# Side-chain replacements in a minibinder against the head-to-tail connector complex protein

The target was the head-to-tail connector complex protein: MSESILTSTKKILGIAEDYDVFDMDIIMHINGVLSTLHQLGLGPEEGFMIQDDSEEWGDLLEEDMRLNSIKTYIFLKVRLLFDPPTTSFAQTAMQEQVRELEWRLNVYREGRDQA

The starting minibinder was: GILEDAFKELDKLEKETGEEKLVKQIKKRLKELYKELIPVAKDEKAVKKLEEKGQKEIMDRVAKRGLSRQEAFKYYKVYMRFIDKVDKKIEKLN

In silico complex, binder last:
């Protein structure tokens, strides 16, 4: 079952689905991360953005083994932008996880492009 | 306890934001809400209605202070963690 990108991101942040006060800020951050993914060659060639809760993960990528990595990447980067951890240690650890995910996604893209 | 946990979080936010009056008002409202919930704990609809009213009152006060969205979200999280703990306690009693 494909799930809303906005709704699932709010769930990870601990925001109730029907509480829309932060939606504009979260959408802006999601779209920023989607722009980064597009620059990495991931997702639709024309780019992908969301406007509300109607866009689903399947709209970004059809069933793909990398979808969970892309979800995690988006969740972590949005968390760092919107609600970063309060300690330098936790923030650094999260940033390192993001860098590792970027490396893995780039290796995956290079492998698919060269096949 | 539940109120003590929320008050500790609010004390941290007071130091971060300088919003002494806002924090005092939120603490007072949480204490009032906790007392209001006890007599209706078995009525799920009444519990949700009181929680929604409390959320609106608190977050409207936060909004009037003109805080950044990140700062406002920190107050939202305190309220939601408080409510999650209250809901779990009510579930165990019912």
């Amino acid at each position: 079952m494909s799930e809303s990108i906005l709704t699932s991101t709010k769930k990870i942040l601990g925001i109730a689905e029907d509480y829309d006060v932060f939606d504009m800020d979260i959408i802006m951050h999601i779209n920023g991360v989607l722009s980064t993914l597009h620059q990495l060659g991931l997702g639709p060639e024309e780019g992908f953005m969301i406007q509300d809760d109607s866009e689903e993960w399947g709209d970004l990528l059809e069933e793909d083994m990398r979808l969970n990595s892309i979800k995690t990447y988006i969740f972590l980067k949005v968390r760092l932008l919107f609600d970063p951890p309060t300690t330098s240690f936790a923030q650094t650890a999260m940033q390192e996880q993001v860098r590792e995910l970027e490396w893995r996604l780039n290796v995956y893209r290079e492998g698919r492009d060269q096949a | 306890g539940i109120l003590e946990d929320a008050f500790k979080e609010l004390d941290k936010l007071e130091k971060e934001t300088g919003e002494e009056k806002l924090v005092k008002q939120i603490k007072k409202r949480l204490k009032e809400l906790y007392k209001e919930l006890i007599p209706v704990a078995k009525d799920e609809k009444a519990v949700k209605k009181l929680e929604e009213k409390g959320q609106k009152e608190i977050m409207d006060r936060v909004a009037k202070r003109g805080l950044s969205r990140q700062e406002a979200f920190k107050y939202y999280k305190v309220y939601m963690r408080f409510i999650d703990k209250v809901d779990k306690k009510i579930e165990k009693l019912n």

All structures and outcomes below were computed predictions, and none was confirmed by experiment.

## Tyrosine in place of Arg69, alanine in place of Tyr76

This pair was predicted to impair binding severely. Binder Arg69 had formed a salt bridge with target Asp25, while binder Tyr76 had lain against target Ile15, Tyr19 and Phe22 and hydrogen-bonded to the Ala16 backbone. The candidate could not be placed reliably, and either lost charge or lost aromatic packing could have been responsible.

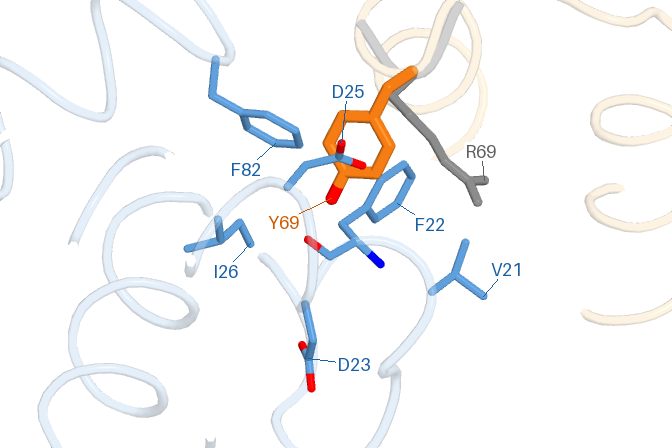
Tyrosine in place of Arg69, overlaid on the earlier pose, with the old side chain gray, the new one orange and target residues, including Phe22 and Asp25, blue. Throughout, dashed lines are the polar contacts of just the one model drawn; only those that persist from model to model count as bonds in the text.

## Glutamine in place of Arg69, glycine in place of Phe73

With these replacements, the candidate ranked far worse than the start. Binder Phe73 had nestled among target Leu13, Ile15, Phe22, Phe82 and Asp83. Glycine would leave that largely hydrophobic patch uncovered, and glutamine cannot form a salt bridge, but no dependable complex emerged to show either effect.

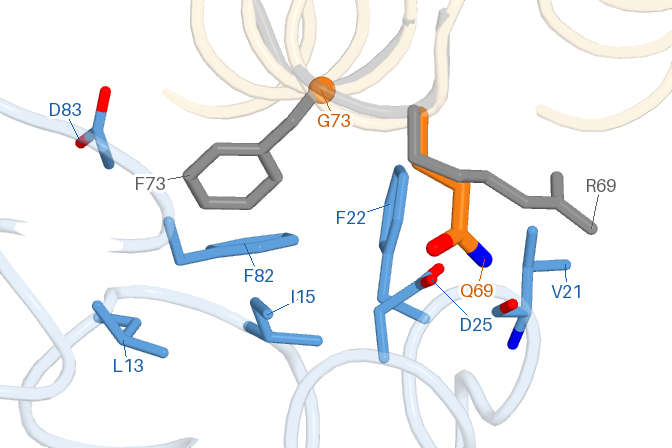
Glutamine and glycine in place of Arg69 and Phe73, overlaid on the earlier pose near target Phe22, Asp25 and Phe82.

## Glycine in place of Gln55, leucine in place of Gln70

This candidate was expected to be a weaker binder than the start. Binder Gln55 had rested on target Tyr19, and binder Gln70 had hydrogen-bonded to the backbone of target Leu81. The new arrangement was uncertain, though glycine offers little packing and leucine's side chain cannot hydrogen-bond.

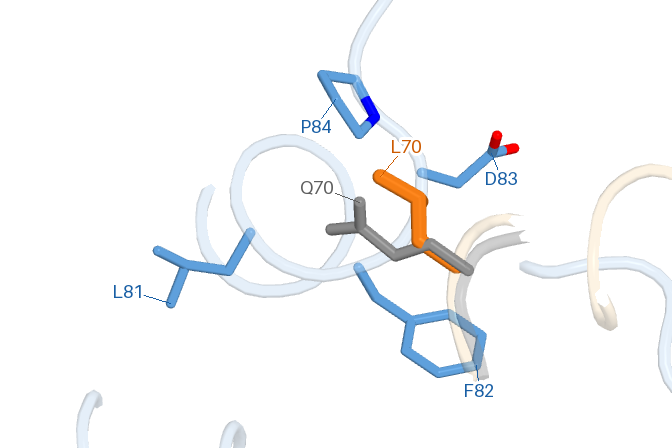
Leucine in place of Gln70, beside target Leu81, Phe82 and Pro84.

## Leucine in place of Phe73, valine in place of Tyr76

A large loss of predicted binding followed, with no convincing placement on the target. Both replacements stayed hydrophobic but gave up rings that had met target Ile15 and Phe22, suggesting that hydrophobicity alone was insufficient at one or both positions.

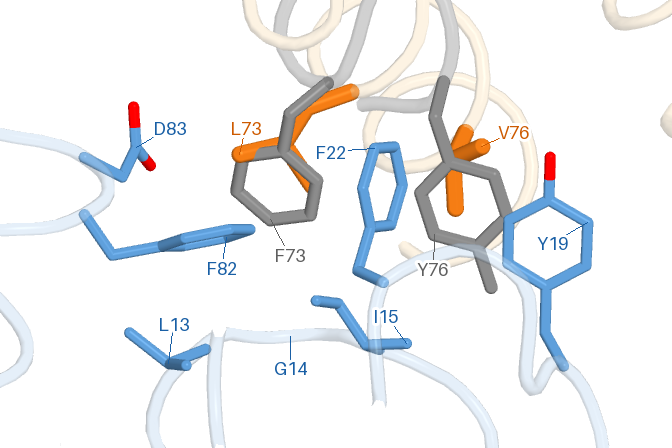
Leucine and valine in place of Phe73 and Tyr76, near target Ile15, Tyr19 and Phe22.

## Valine in place of Tyr76

Valine alone also ranked far worse, so the start remained the running best. Although the binding geometry was unresolved, this short, branched side chain probably could not span target Ile15, Tyr19 and Phe22, and it had no hydroxyl for the Ala16 backbone.

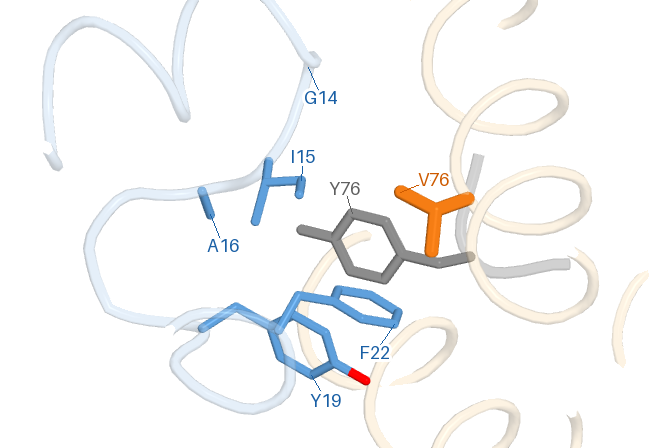
Valine in place of Tyr76, with target Ile15, Ala16, Tyr19 and Phe22.

## Arginine in place of Gln55

Arginine was predicted to improve binding and was carried forward. From the binder's third helix, it kept the contact with target Tyr19 and added a salt bridge to target Asp18, plausibly owing to its length and charge. Binder Met59 also came to rest against that tyrosine.

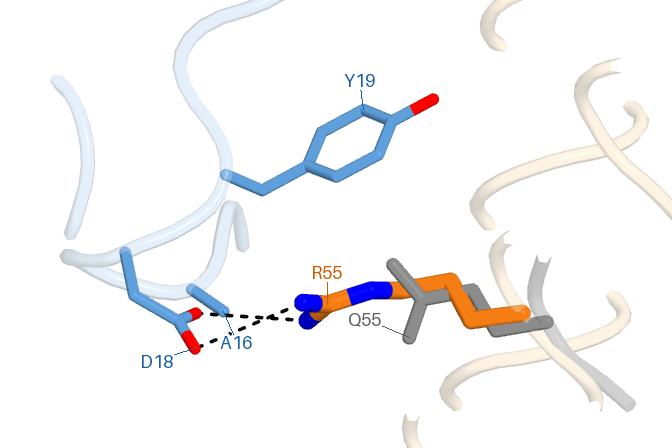
Arginine in place of Gln55, beside target Ala16, Asp18 and Tyr19.

## Lysine in place of Glu44

This charge reversal ranked about level with the running best and was not kept. Neither side chain made a lasting target contact from this part of the third helix, which probably explained the indifference.

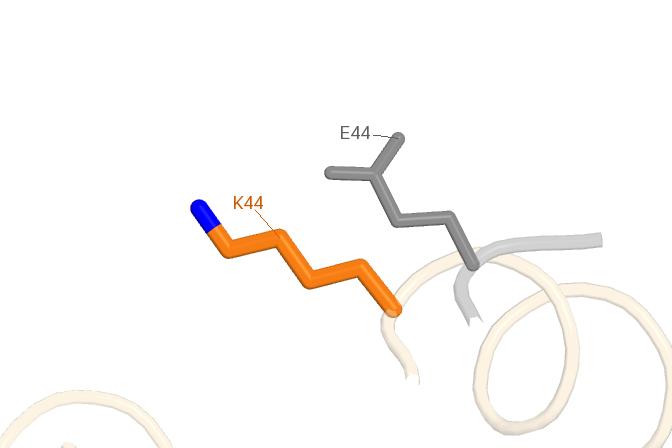
Lysine in place of Glu44, with no target residue near enough to draw.

## Asparagine in place of Lys77

The asparagine candidate was expected to be a much weaker binder. Lys77, on the binder's fourth helix, had leaned on target Asp83 and formed a salt bridge with it. Shorter and neutral, asparagine presumably could not fill that role, and the complex became uncertain.

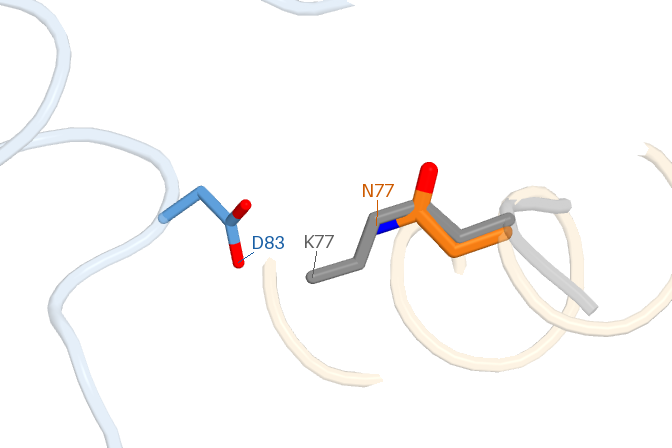
Asparagine in place of Lys77, with target Asp83.

## Glutamine in place of Ala72, glutamate in place of Tyr76

Together these ranked far worse than the running best and yielded no trustworthy pose. Binder Ala72 had only grazed target Phe22, whereas binder Tyr76 had packed broadly. A carboxylate seemed ill suited to that nonpolar surface, although the pair did not isolate its effect.

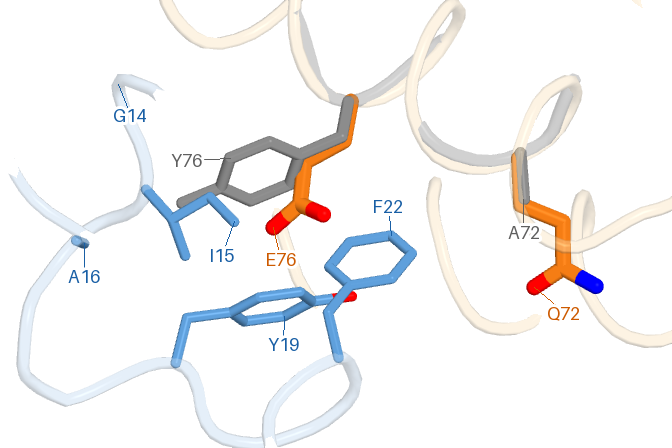
Glutamine and glutamate in place of Ala72 and Tyr76, overlaid on the earlier pose near target Ile15, Tyr19 and Phe22.

## Lysine in place of Arg55, phenylalanine in place of Gln70

This combination was predicted to impair binding greatly. Phenylalanine could not reproduce glutamine's hydrogen bond to target Leu81, and lysine may have missed the salt bridge to target Asp18. Without a reliable structure, both explanations remained inferences.

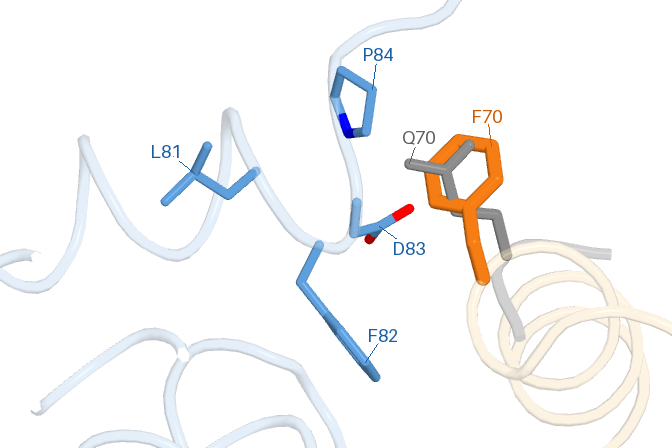
Phenylalanine in place of Gln70, near target Leu81, Phe82 and Pro84.

## Leucine in place of Tyr76

Leucine ranked far worse, and the binder's position was left in doubt. Though larger than valine, it still lacked tyrosine's flat face for target Ile15, Tyr19 and Phe22, and any polar tip for the Ala16 backbone.

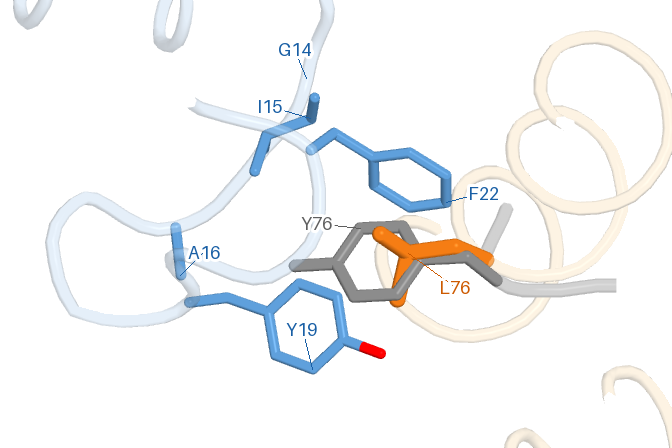
Leucine in place of Tyr76, facing target Ile15, Ala16, Tyr19 and Phe22.

## Lysine in place of Arg55

On its own, lysine was expected to give a weaker binder. It still touched target Tyr19 but lost the salt bridge to Asp18, suggesting that arginine's reach or shape mattered beyond its charge. Binder Gln70 gained contact with target Phe82, and binder Glu52 no longer sat near the like-charged Asp18, but these shifts did not compensate.

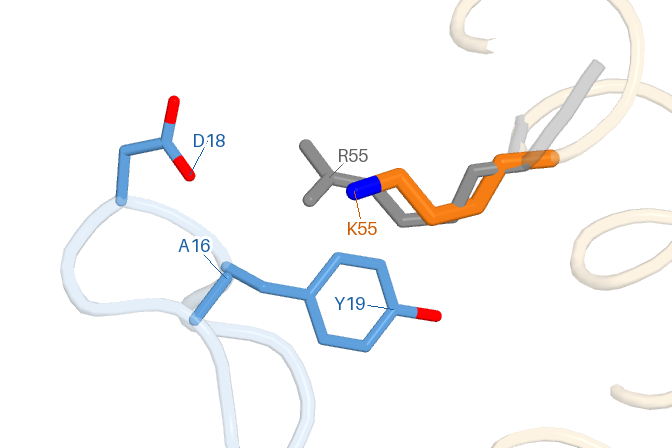
Lysine in place of Arg55, beside target Asp18 and Tyr19.

## Phenylalanine in place of Tyr76

The replacement was predicted to impair binding sharply and left no well-defined complex. Phenylalanine retains the ring and lacks only the hydroxyl, which pointed to the hydrogen bond with the backbone of target Ala16 as an important part of tyrosine's contribution.

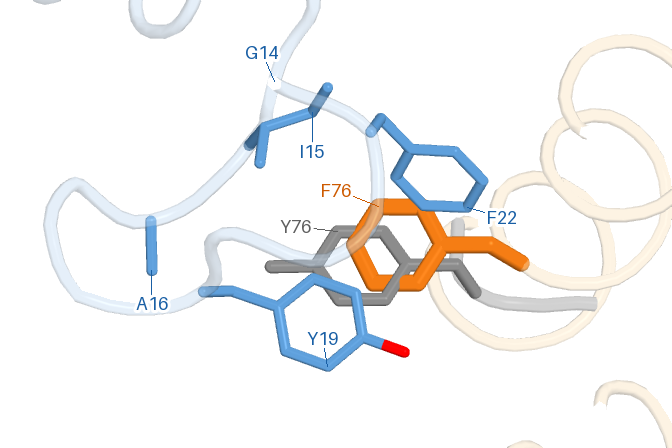
Phenylalanine in place of Tyr76, near target Ile15, Ala16 and Tyr19.

## Serine in place of Phe73

With serine, the candidate ranked far worse and could not be positioned with confidence. In the running best, the ring had met target Ile15, Phe22, Phe82 and Asp83. A small polar side chain probably left most of that surface unfilled.

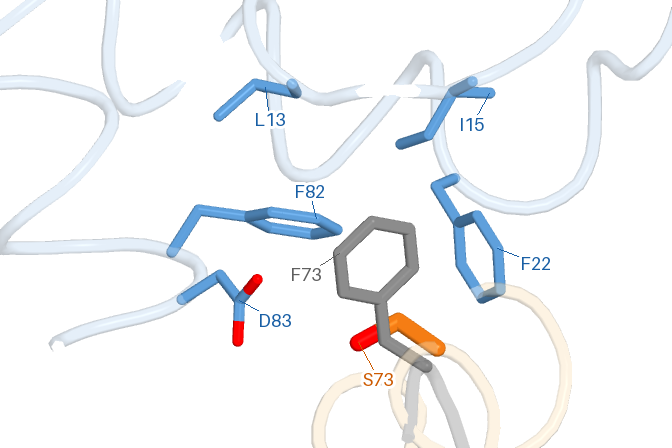
Serine in place of Phe73, among target Ile15, Phe22 and Phe82.

## Glutamine in place of Ala72

This candidate was expected to be a stronger binder and became the running best. Glutamine lay against target Phe22, which alanine had scarcely reached, so added packing was the likely benefit. The earlier loss with glutamate at binder position 76 thus probably came from the glutamate.

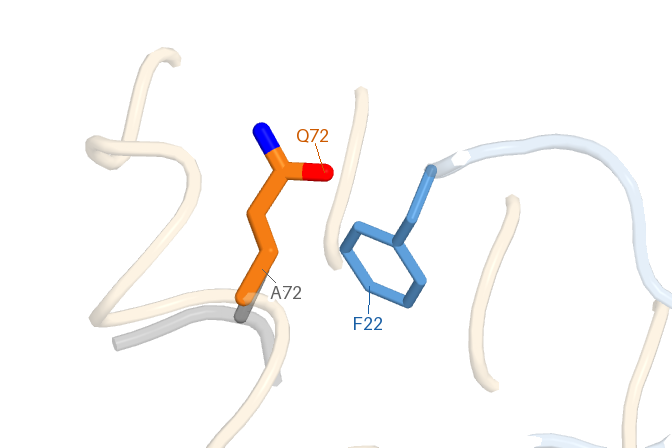
Glutamine in place of Ala72, beside target Phe22.

## Tyrosine in place of Phe73

Tyrosine ranked worse than the new running best. It preserved phenylalanine's contacts and added a hydrogen bond to the backbone of target Leu13, but binder Lys77 lost its packing against target Asp83. That disturbance, or the cost of burying a hydroxyl, may have outweighed the new bond.

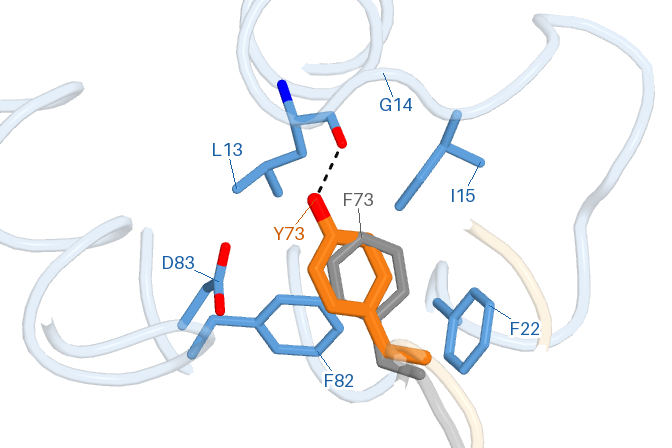
Tyrosine in place of Phe73, with target Leu13, Phe22, Phe82 and Asp83.

## Glutamine in place of Arg55, isoleucine in place of Phe73

A much weaker binder was expected from this pair. Glutamine kept target Tyr19 but lost the Asp18 salt bridge, while isoleucine kept target Phe22, Phe82 and Asp83 but lost Leu13 and Ile15. Binder Arg69 also left target Phe22, and binder Lys77 hydrogen-bonded to the target's Leu13 backbone while approaching its like-charged Arg79. Both replacements plausibly contributed.

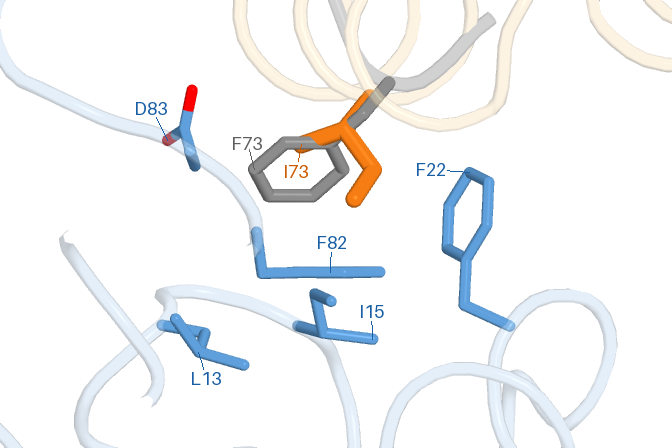
Isoleucine in place of Phe73, with target Leu13, Ile15, Phe22 and Phe82.

## Aspartate in place of Arg69, methionine in place of Phe73

These replacements ranked far worse, with no credible bound arrangement. Aspartate would bring negative charge to where arginine had paired with target Asp25, and flexible methionine might fill the hydrophobic patch less well than a ring. Their effects could not be separated.

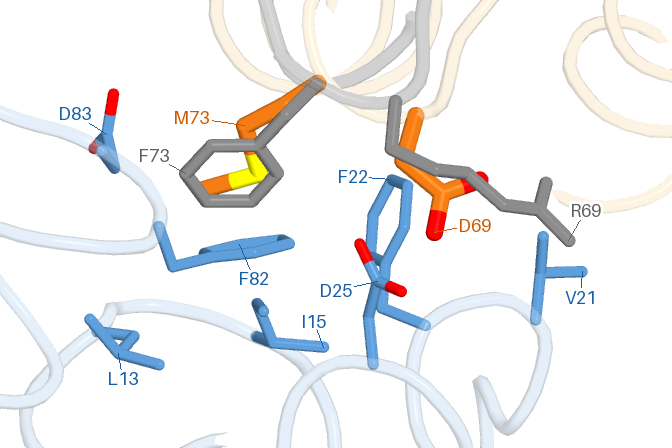
Aspartate and methionine in place of Arg69 and Phe73, near target Phe22, Asp25 and Phe82.

## Glycine in place of Pro39, lysine in place of Glu52

The two together were predicted to improve binding and were kept. At binder position 52, lysine turned a like-charge encounter with target Asp18 into a salt bridge. Position 39, in the binder's second helix, had no stable target contact before or after. The bridge was the likelier cause, though neither replacement was tested alone.

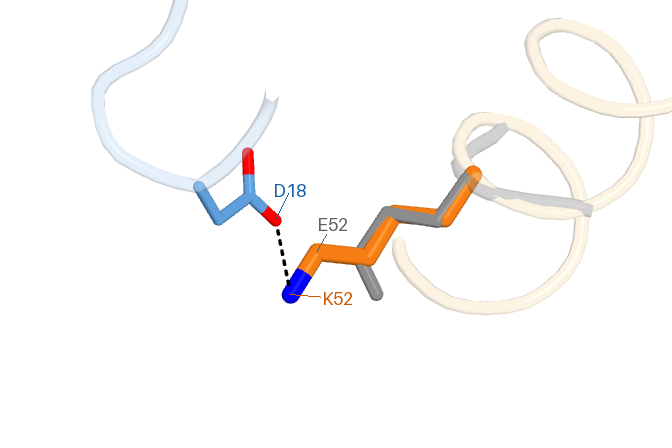
Lysine in place of Glu52, beside target Asp18.

## The overall best and what the predictions favored

The overall best ranked far better than the start and had a confidently predicted interface. It carried Gly39, Lys52, Arg55 and Gln72: GILEDAFKELDKLEKETGEEKLVKQIKKRLKELYKELIGVAKDEKAVKKLEKKGRKEIMDRVAKRGLSRQEQFKYYKVYMRFIDKVDKKIEKLN

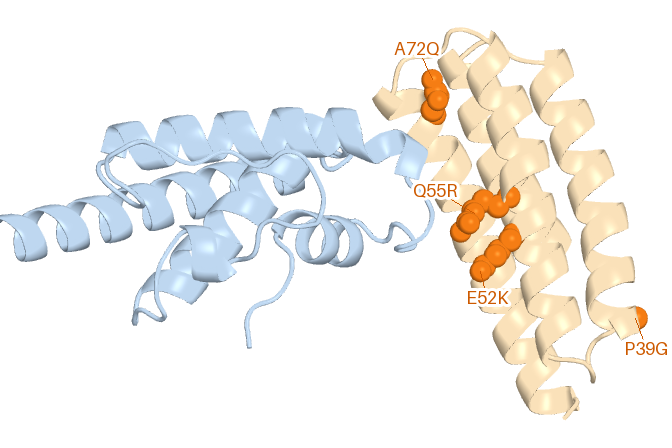
The final complex, with the target pale blue, the binder pale orange and side chains differing from the start as orange spheres.

The predictions favored two aromatic anchors on the binder's fourth helix: phenylalanine at 73 for the hydrophobic patch around target Ile15, Phe22 and Phe82, and tyrosine at 76 for both packing and the bond to target Ala16. Glutamine at 72 extended the contact with target Phe22.

Around this core, they favored positive binder side chains facing the target's aspartates: Lys77 for Asp83, and Arg55, probably aided by Lys52, for Asp18. Binder Arg69 and Gln70, partners of target Asp25 and Leu81, also seemed worth keeping, although they were changed only in pairs. The changes to avoid were shrinking either anchor, exchanging phenylalanine and tyrosine in either direction, giving up a salt bridge and, probably, placing an acidic side chain beside the target's aspartates.